The target was the PqqD family protein of the HPr-rel-A system, from Actinomycetes.

Target sequence (possibly one domain of the protein): MTLRPRAQVTMTRADDGMVVLDERTGRYWQLNHSAAYMLERLVDGDTVDQVAEHVAASAGVDTADVRSDVDAFIGRLRHAGLIAE

Starting nanobody, numbered sequentially along the chain: QVQLVESGGGSVQAGGSLRLSCAASGTFFRLSPVGWFRQAPGKEREGVAALRVFPRATYYADSVKGRFTVSLDNAKNTVYLQMNSLKPEDTALYYCAAGFLGGDLWDVPEEYDYWGQGTQVTVSA

The predicted pose of the binder on its target:
């Protein structure tokens, strides 16, 4: 999946996370380390399965559970209006 | 899938203290952003406290400022709500909530993606 932020969305990486600003609305969000990692991988072109597999192996948890979290994350980004349709 | 489990609720007399815990499992998901909410019978769910870790910030409802403290133990991936000087009006079902995105609206339930089942706190006069 190729996930694209909207043009007016600014993403600023920092040590433990990321700040995302929607310049259109002035709303902002703080992403923790896990969310920032997932967002960067998906924007770089990794598939949901690839992200889930890497995270699951790193964390020692079930890939299916991580896949569900990645899908929920994408849904949250869409609901917040942060990614292009 | 992230699972949130609250604990530490119970019954206490006014002026007493309780410490609520919220632990996350089921992924490498770190607890932040986190919010604590409560709902008393016949009332709407209200925000009590919230924590962000980057940059670190804490938020409190006016009714609990100075009495409640939210904190995080990274090693245990557990968030705490220390409740001191408890009053009968603090009686409620307390929920832990967490999300992928920590929005600027800390006390809005729709801003959180995962919720626990709640733990009951009862404060008698």

All structures and effects on binding were computed rather than measured.

## Design 1

According to the model, G102P probably lowered affinity. In the binder's CDR3, Gly102 formed a backbone-to-backbone hydrogen bond with target Gln30. Proline kept that bond, but binder Phe100 lost contact with target Met38. The rigid ring may have constrained the way the loop settled.

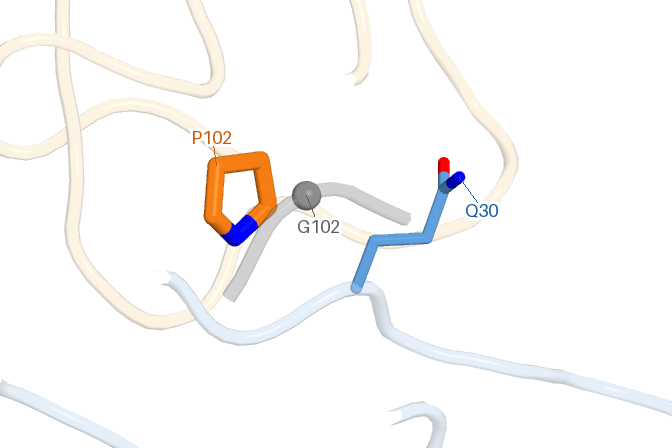
G102P beside target Gln30, with the old side chain gray, the new one orange and target residues blue. Throughout, dashed lines are the polar contacts of just the one model drawn; only those that persist from model to model count as bonds in the text.

## Design 2

With F28Y + L105V, the complex was predicted to form less readily. Binder Phe28, in CDR1, had rested against target Ser34, Val55 and Ala59, and Leu105, in CDR3, against target Arg27. The swaps added a hydroxyl near a largely nonpolar patch and shortened a contacting side chain, but no reliable pose emerged to show which mattered.

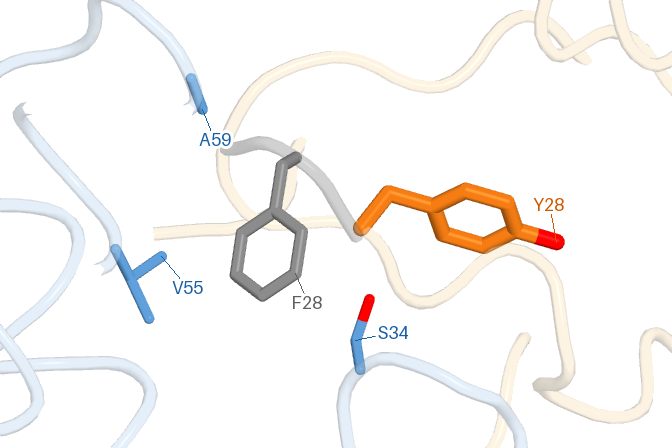
F28Y near target Ser34, Val55 and Ala59, with the variant laid onto the earlier pose.

## Design 3

The computed verdict on F54W + F100V + D104H + Y114R was greatly reduced binding. Binder Phe100 had lain against target Met38, Asp69, Ala72 and Phe73, a surface that valine probably could not cover as fully. Also replaced were the binder residues touching target Ala14 and Gly17 (Phe54), Arg27 and Tyr28 (Asp104), and Asp69 (Tyr114). The new pose was too uncertain to assign blame.

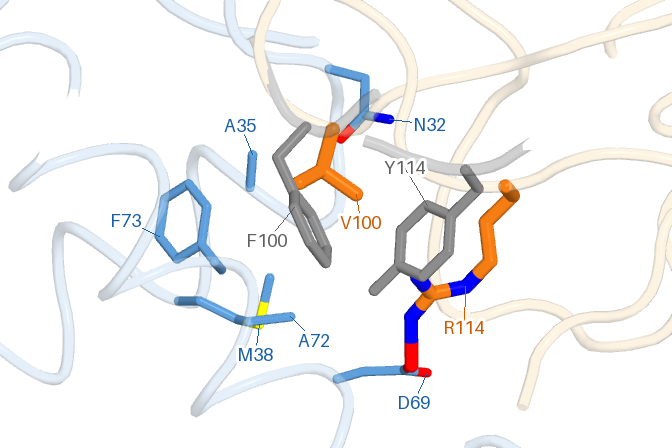
F100V and Y114R near target Met38, Asp69, Ala72 and Phe73.

## Design 4

Next came F54S + F100W, which improved predicted binding and became the incumbent. In the binder's CDR2, Ser54 traded phenylalanine's contacts with target Ala14 and Gly17 for a backbone hydrogen bond to target Gln30. Binder Trp100 retained target Met38, Asp69 and Phe73 and touched Ala35 instead of Ala72. The broad indole ring plausibly suited this helical surface, although neither swap was tested alone.

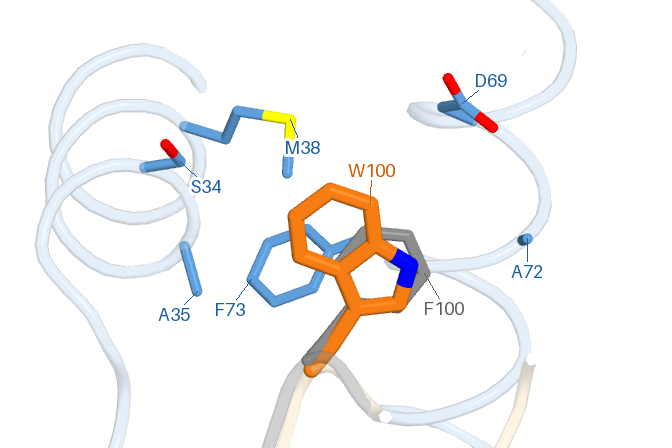
F100W among target Ala35, Met38, Asp69, Ala72 and Phe73.

## Design 5

Carrying R30K + W100R, the nanobody was predicted to bind more weakly than the incumbent. In CDR1, Lys30 only grazed target Asn32, to which arginine had made a backbone hydrogen bond. Binder Arg100 still touched target Met38 and Phe73 and formed a salt bridge with Asp69, but left Ala35. An exposed ion pair may have been poor compensation for an aromatic ring.

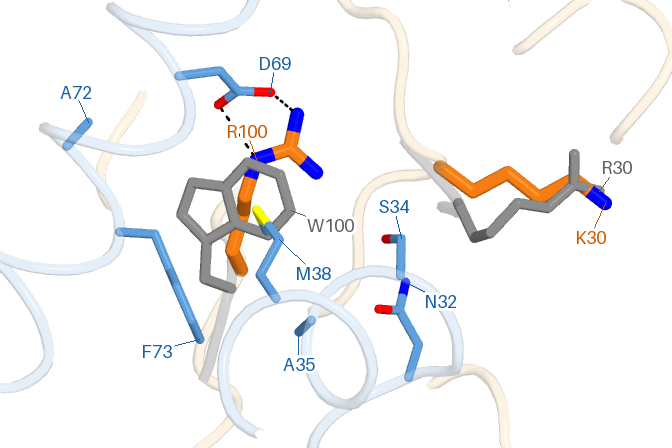
W100R and R30K near target Asn32, Met38, Asp69 and Phe73.

## Design 6

D104R was evaluated as a gain in predicted binding and joined the incumbent. Binder Asp104 had formed a salt bridge with target Arg27, whereas arginine found no lasting partner, and binder Glu111 lost its bridge to Arg27 too. Meanwhile, binder Ser54 gained hydrogen bonds to the backbone of target Ala14 and Gly17. The benefit may therefore have been indirect, and the Arg27 bridges appeared dispensable.

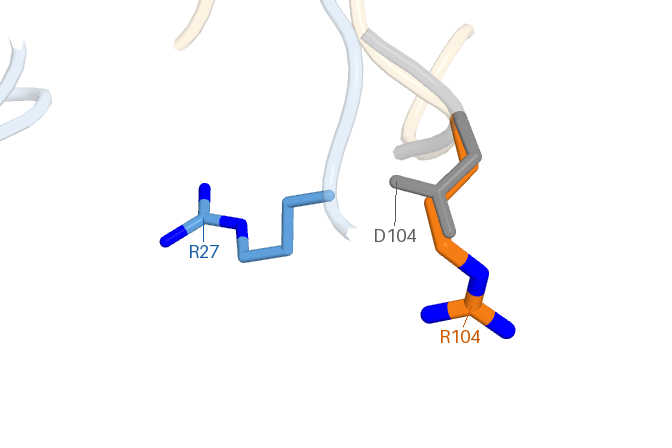
D104R beside target Arg27.

## Design 7

The model indicated that R30S probably lowered affinity. Like arginine, binder Ser30 touched target Asn32 and bonded to it through the backbone, but a second bond, to target Ser34, disappeared. Binder Ser54 also lost its bond to target Ala14. Arginine may have helped position CDR1, even though its hydrogen bonds came from the main chain.

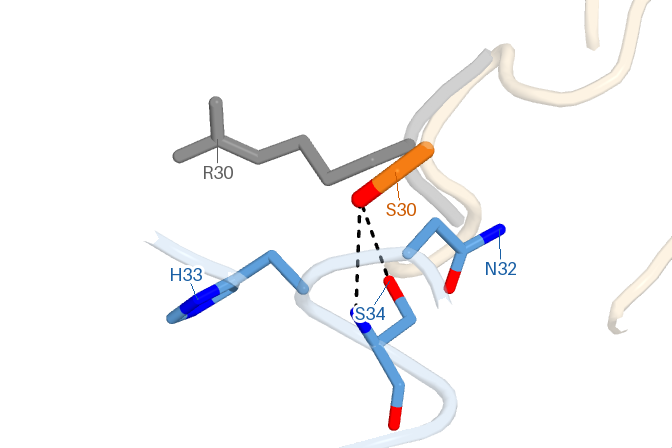
R30S beside target Asn32, His33 and Ser34.

## Design 8

After V53P + L101F, the complex was expected to form far less readily. Binder Leu101 had nestled among target Trp29, Leu31, Arg76 and Leu77, and phenylalanine kept all four while adding Phe73 and Ala80. In CDR2, proline lost valine's faint contacts with target Asp15, Asp16 and Gln30. The ring may have crowded the pocket, or proline may have distorted its loop; the extra contacts did not explain the loss.

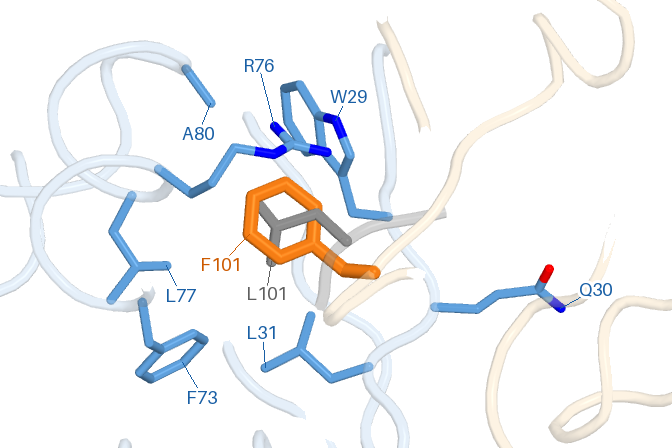
L101F among target Trp29, Leu31, Phe73, Arg76, Leu77 and Ala80.

## Design 9

For F29H + R52Y + W100I + D113W, the prediction was much weaker binding, with no dependable pose. The design gave up the binder's Trp100 ring and the Asp113 charge that had paired with target Arg76, both plausible costs. Binder Arg52 had leaned on target Gln30, while Phe29 had only brushed target Asn32 and Ser34.

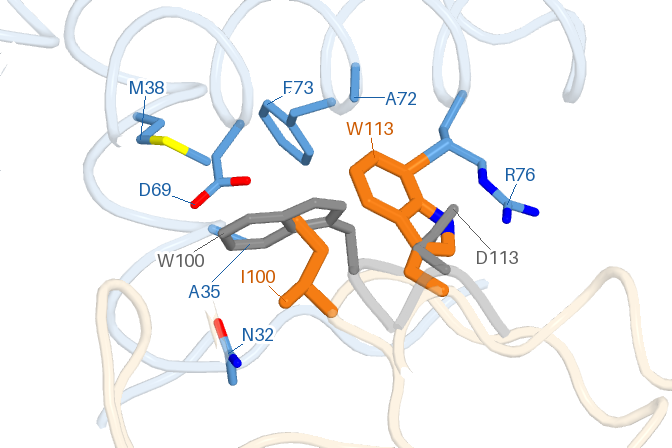
W100I and D113W near target Met38, Asp69, Phe73 and Arg76.

## Design 10

The combination S54F + G102S + R104N + E111D worsened modelled binding. Binder Phe54 replaced serine's hydrogen bonds with packing against target Ala14, Asp16, Gly17 and Asn32. Binder Ser102 added contact with target Gln30, and Asn104 paired its backbone with target Tyr28. The shorter binder Asp111, however, lost the salt bridge to target Arg76. The lost polar interactions may have outweighed the new contacts.

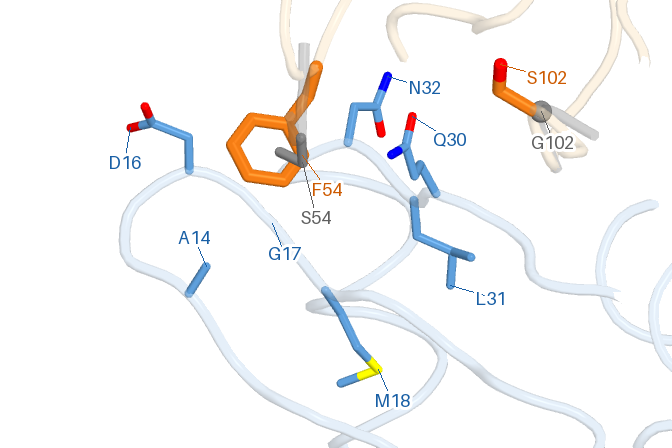
S54F and G102S near target Ala14, Asp16, Gly17, Gln30 and Asn32.

## Design 11

With T27V + R52K, the nanobody was predicted to be a far weaker binder than the incumbent. Binder Val27 settled against target Asp69, which threonine had only skimmed, but offered the carboxylate no hydroxyl. Binder Lys52 kept little of arginine's contact with target Gln30, and binder Phe28 lost target Ser34 and Met38. Both CDR1 and CDR2 may have been loosened.

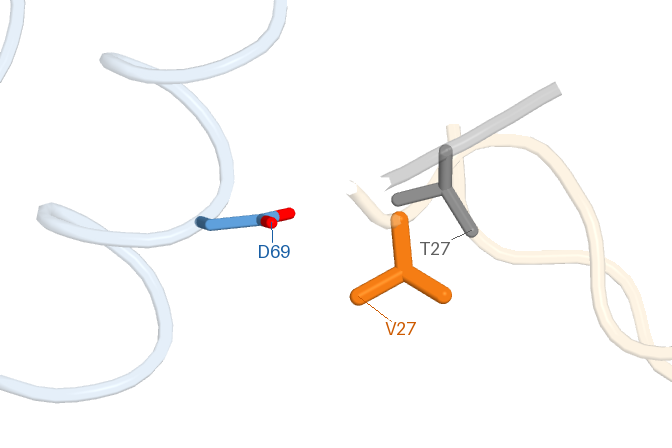
T27V beside target Asp69, with the old binder laid onto the new pose.

## Design 12

F28I registered as a loss in computed binding. Binder Ile28 kept the backbone bond to target Ser34 and the contact with Val55, and reached Val66, but no longer packed against Ser34 or Met38. Binder Val2 also lost its bond to target Asp69. In this setting, the smaller side chain seemed to cover the helical patch less well.

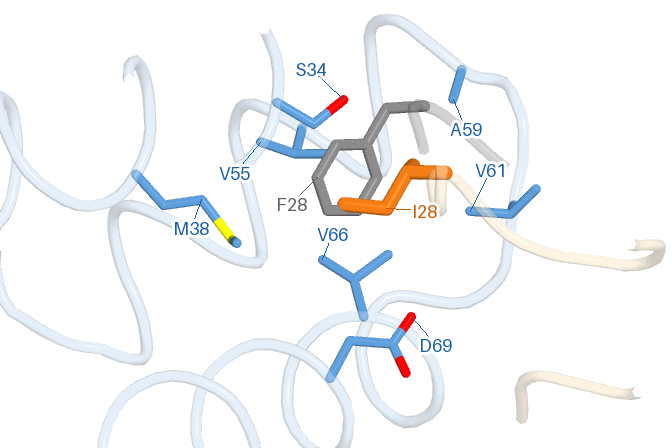
F28I near target Ser34, Met38, Val55 and Val66.

## Design 13

By the model's estimate, S32Q + Y59G + W100F + D113K lowered affinity sharply. Binder Lys113 put a positive charge where aspartate had paired with target Arg76, which could have caused repulsion. The binder also lost some ring area at position 100, a slight Tyr59 contact with target Gln30, and the compact Ser32 beside target Asn32. The new contacts could not be resolved.

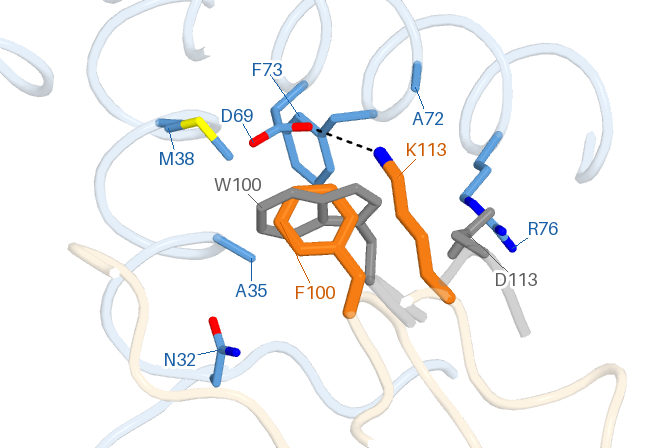
W100F and D113K near target Met38, Asp69, Phe73 and Arg76.

## Design 14

Once F29N + S32A + G99Y + L101V were introduced, the complex was predicted to form much less readily. Binder Phe29, Ser32 and Gly99 had all bordered target Asn32, where a bulky tyrosine might not fit. Valine may also have been too short for the pocket occupied by binder Leu101. No trustworthy pose was available to test either idea.

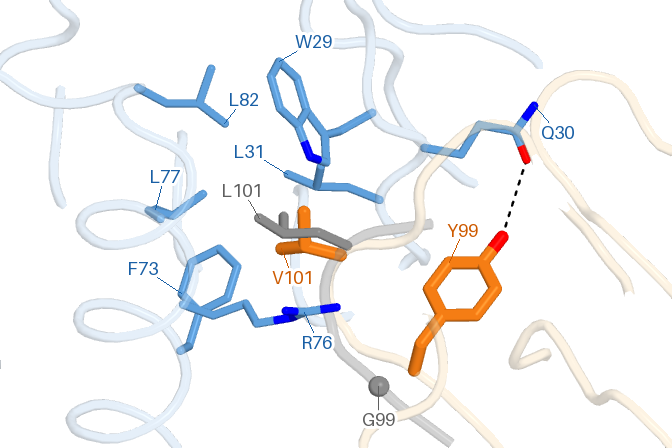
L101V and G99Y near target Trp29, Leu31, Arg76 and Leu77.

## Design 15

The modelled verdict on G102S alone was reduced binding. Binder Ser102 preserved the backbone pairing with target Gln30. Elsewhere, binder Phe29 and Arg104 gained contact with target Ser34 and Tyr28, respectively, while hydrogen bonds to target Ala14, Ser34 and Asp65 vanished. The local contacts did not explain the loss, though the distant changes suggested a shifted pose.

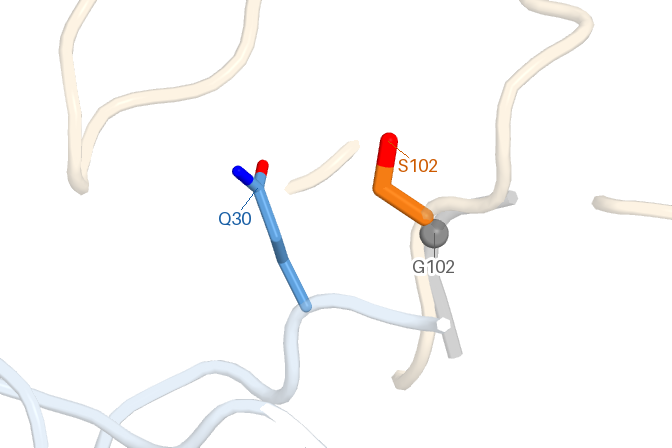
G102S beside target Gln30.

## Design 16

Then came F28I + V53R + G102S + E111D, which improved predicted binding and became the incumbent. Binder Ile28 moved to target Val61, while binder Phe29 took over contacts with target Ser34 and Met38, and binder Thr27 bonded to target Asp69. Binder Ser102 added packing against target Gln30, and Asp111 touched target Trp29 while keeping the Arg76 salt bridge. Binder Arg53, like the valine before it, made only glancing contact, now with target Asn32.

F28I and G102S had each been unfavorable alone, so their effects apparently depended on context. No single swap could be credited.

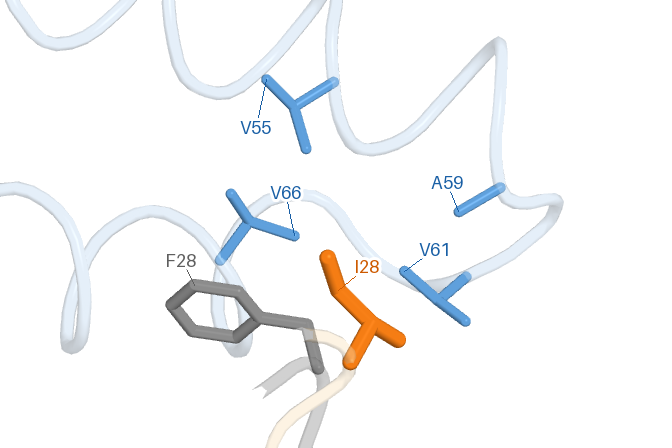
F28I near target Val55, Ala59, Val61 and Val66, with the old binder laid onto the new pose.

## Design 17

Bearing S32A + S102D, the nanobody was expected to bind far more weakly than the incumbent, and its placement was uncertain. Binder Ser32 had touched target Asn32, and alanine removed its hydroxyl. Binder Asp102 brought a charge to the close backbone pairing with target Gln30, where shedding water may have been costly.

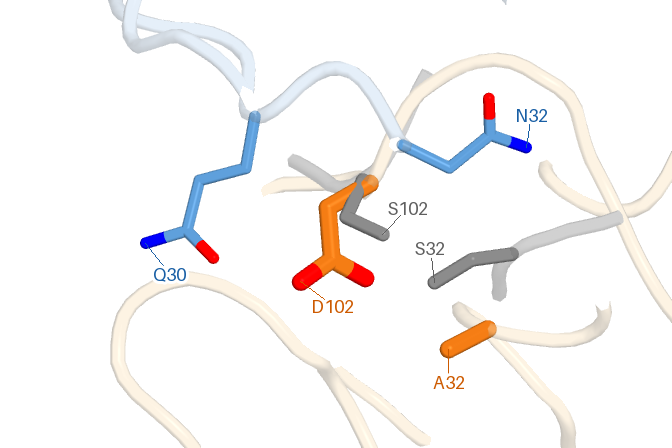
S102D and S32A beside target Gln30 and Asn32.

## Design 18

S54L + W100I + L101K + D111I came out as a large predicted loss, without a credible pose. The swaps removed the binder's Ser54 hydroxyl, bonded to target Asp16, its Trp100 ring, and its Asp111 charge, paired with target Arg76. Binder Lys101 also placed a positive charge at a largely hydrophobic site beside that arginine. Any of these could have contributed.

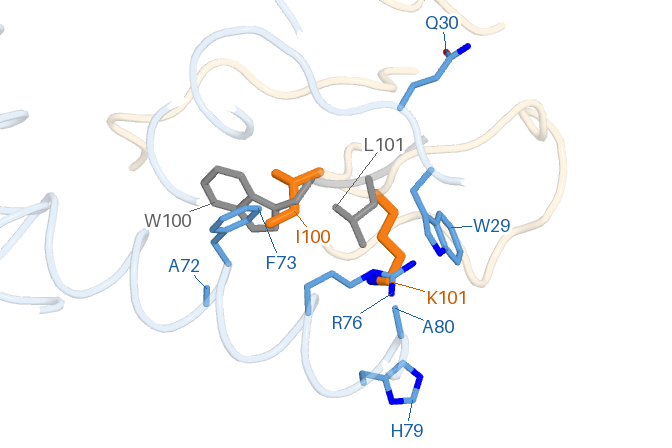
W100I and L101K near target Trp29, Phe73 and Arg76, with the variant laid onto the earlier pose.

## Design 19

According to the model, I28Y + S54F probably lowered affinity greatly. Binder Tyr28 touched target Val55 and Ala59 instead of Val61. Binder Phe54 lay against target Ala14 and Gly17, giving up serine's hydrogen bond to Asp16 and contact with Asn32, and binder Asp111 left target Trp29. The two rings may have disturbed the rearranged interface.

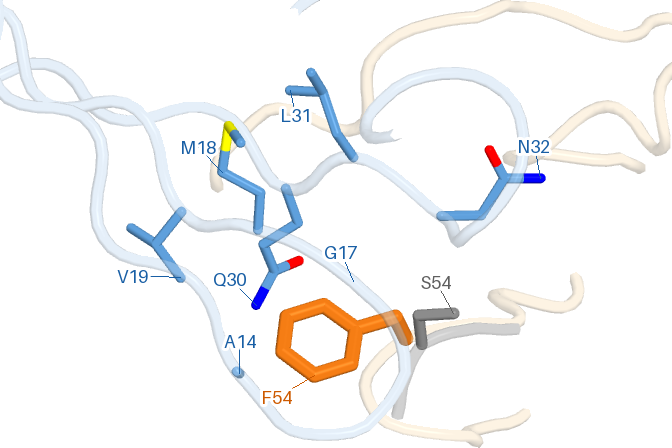
S54F near target Ala14, Gly17, Gln30 and Asn32.

## What the target wanted

Design 16 was the best overall, with a confidently modelled interface and far better predicted binding than the start. It carried F28I + V53R + F54S + F100W + G102S + D104R + E111D.

Final sequence: QVQLVESGGGSVQAGGSLRLSCAASGTIFRLSPVGWFRQAPGKEREGVAALRRSPRATYYADSVKGRFTVSLDNAKNTVYLQMNSLKPEDTALYYCAAGWLSGRLWDVPEDYDYWGQGTQVTVSA

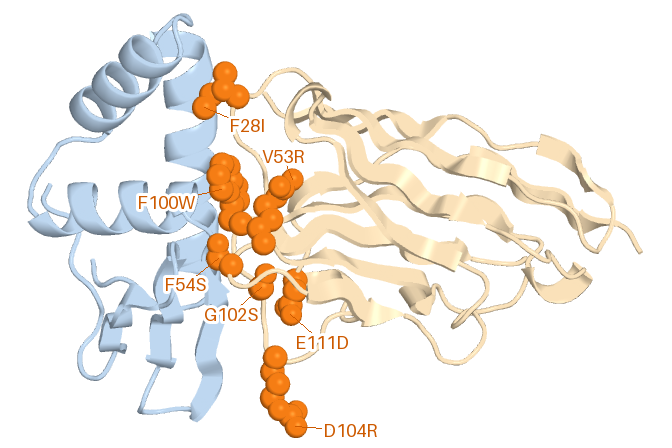
The final complex, with the target pale blue, the binder pale orange and side chains differing from the start as orange spheres.

The predictions favored a hydrophobic center in the binder's CDR3: tryptophan at 100 against target Met38, Asp69, Phe73 and Arg76, and leucine at 101 among target Trp29, Leu31, Arg76 and Leu77. Acidic side chains at binder 111 and 113 paired with target Arg76, whereas an acid at 104 was unnecessary. Binder 102 paired its backbone with target Gln30, using glycine or, in the right combination, serine.

Around that center, the model favored binder Arg30 and Ser32 by target Asn32, Arg52 by target Gln30, and a small polar Ser54 by target Asp16. Binder Thr27 supplied a hydrogen bond to target Asp69, while Ile28 and Phe29 covered the patch containing target Met38, Val55, Val61 and Val66.

The predictions argued against proline at binder 102, lone replacements of Phe28 by isoleucine or Gly102 by serine, and shortening Arg30. Designs that replaced Leu101 or Asp113, put a nonaromatic residue at 100, or restored bulk at 54 also fared worse, although those swaps were only tested alongside others.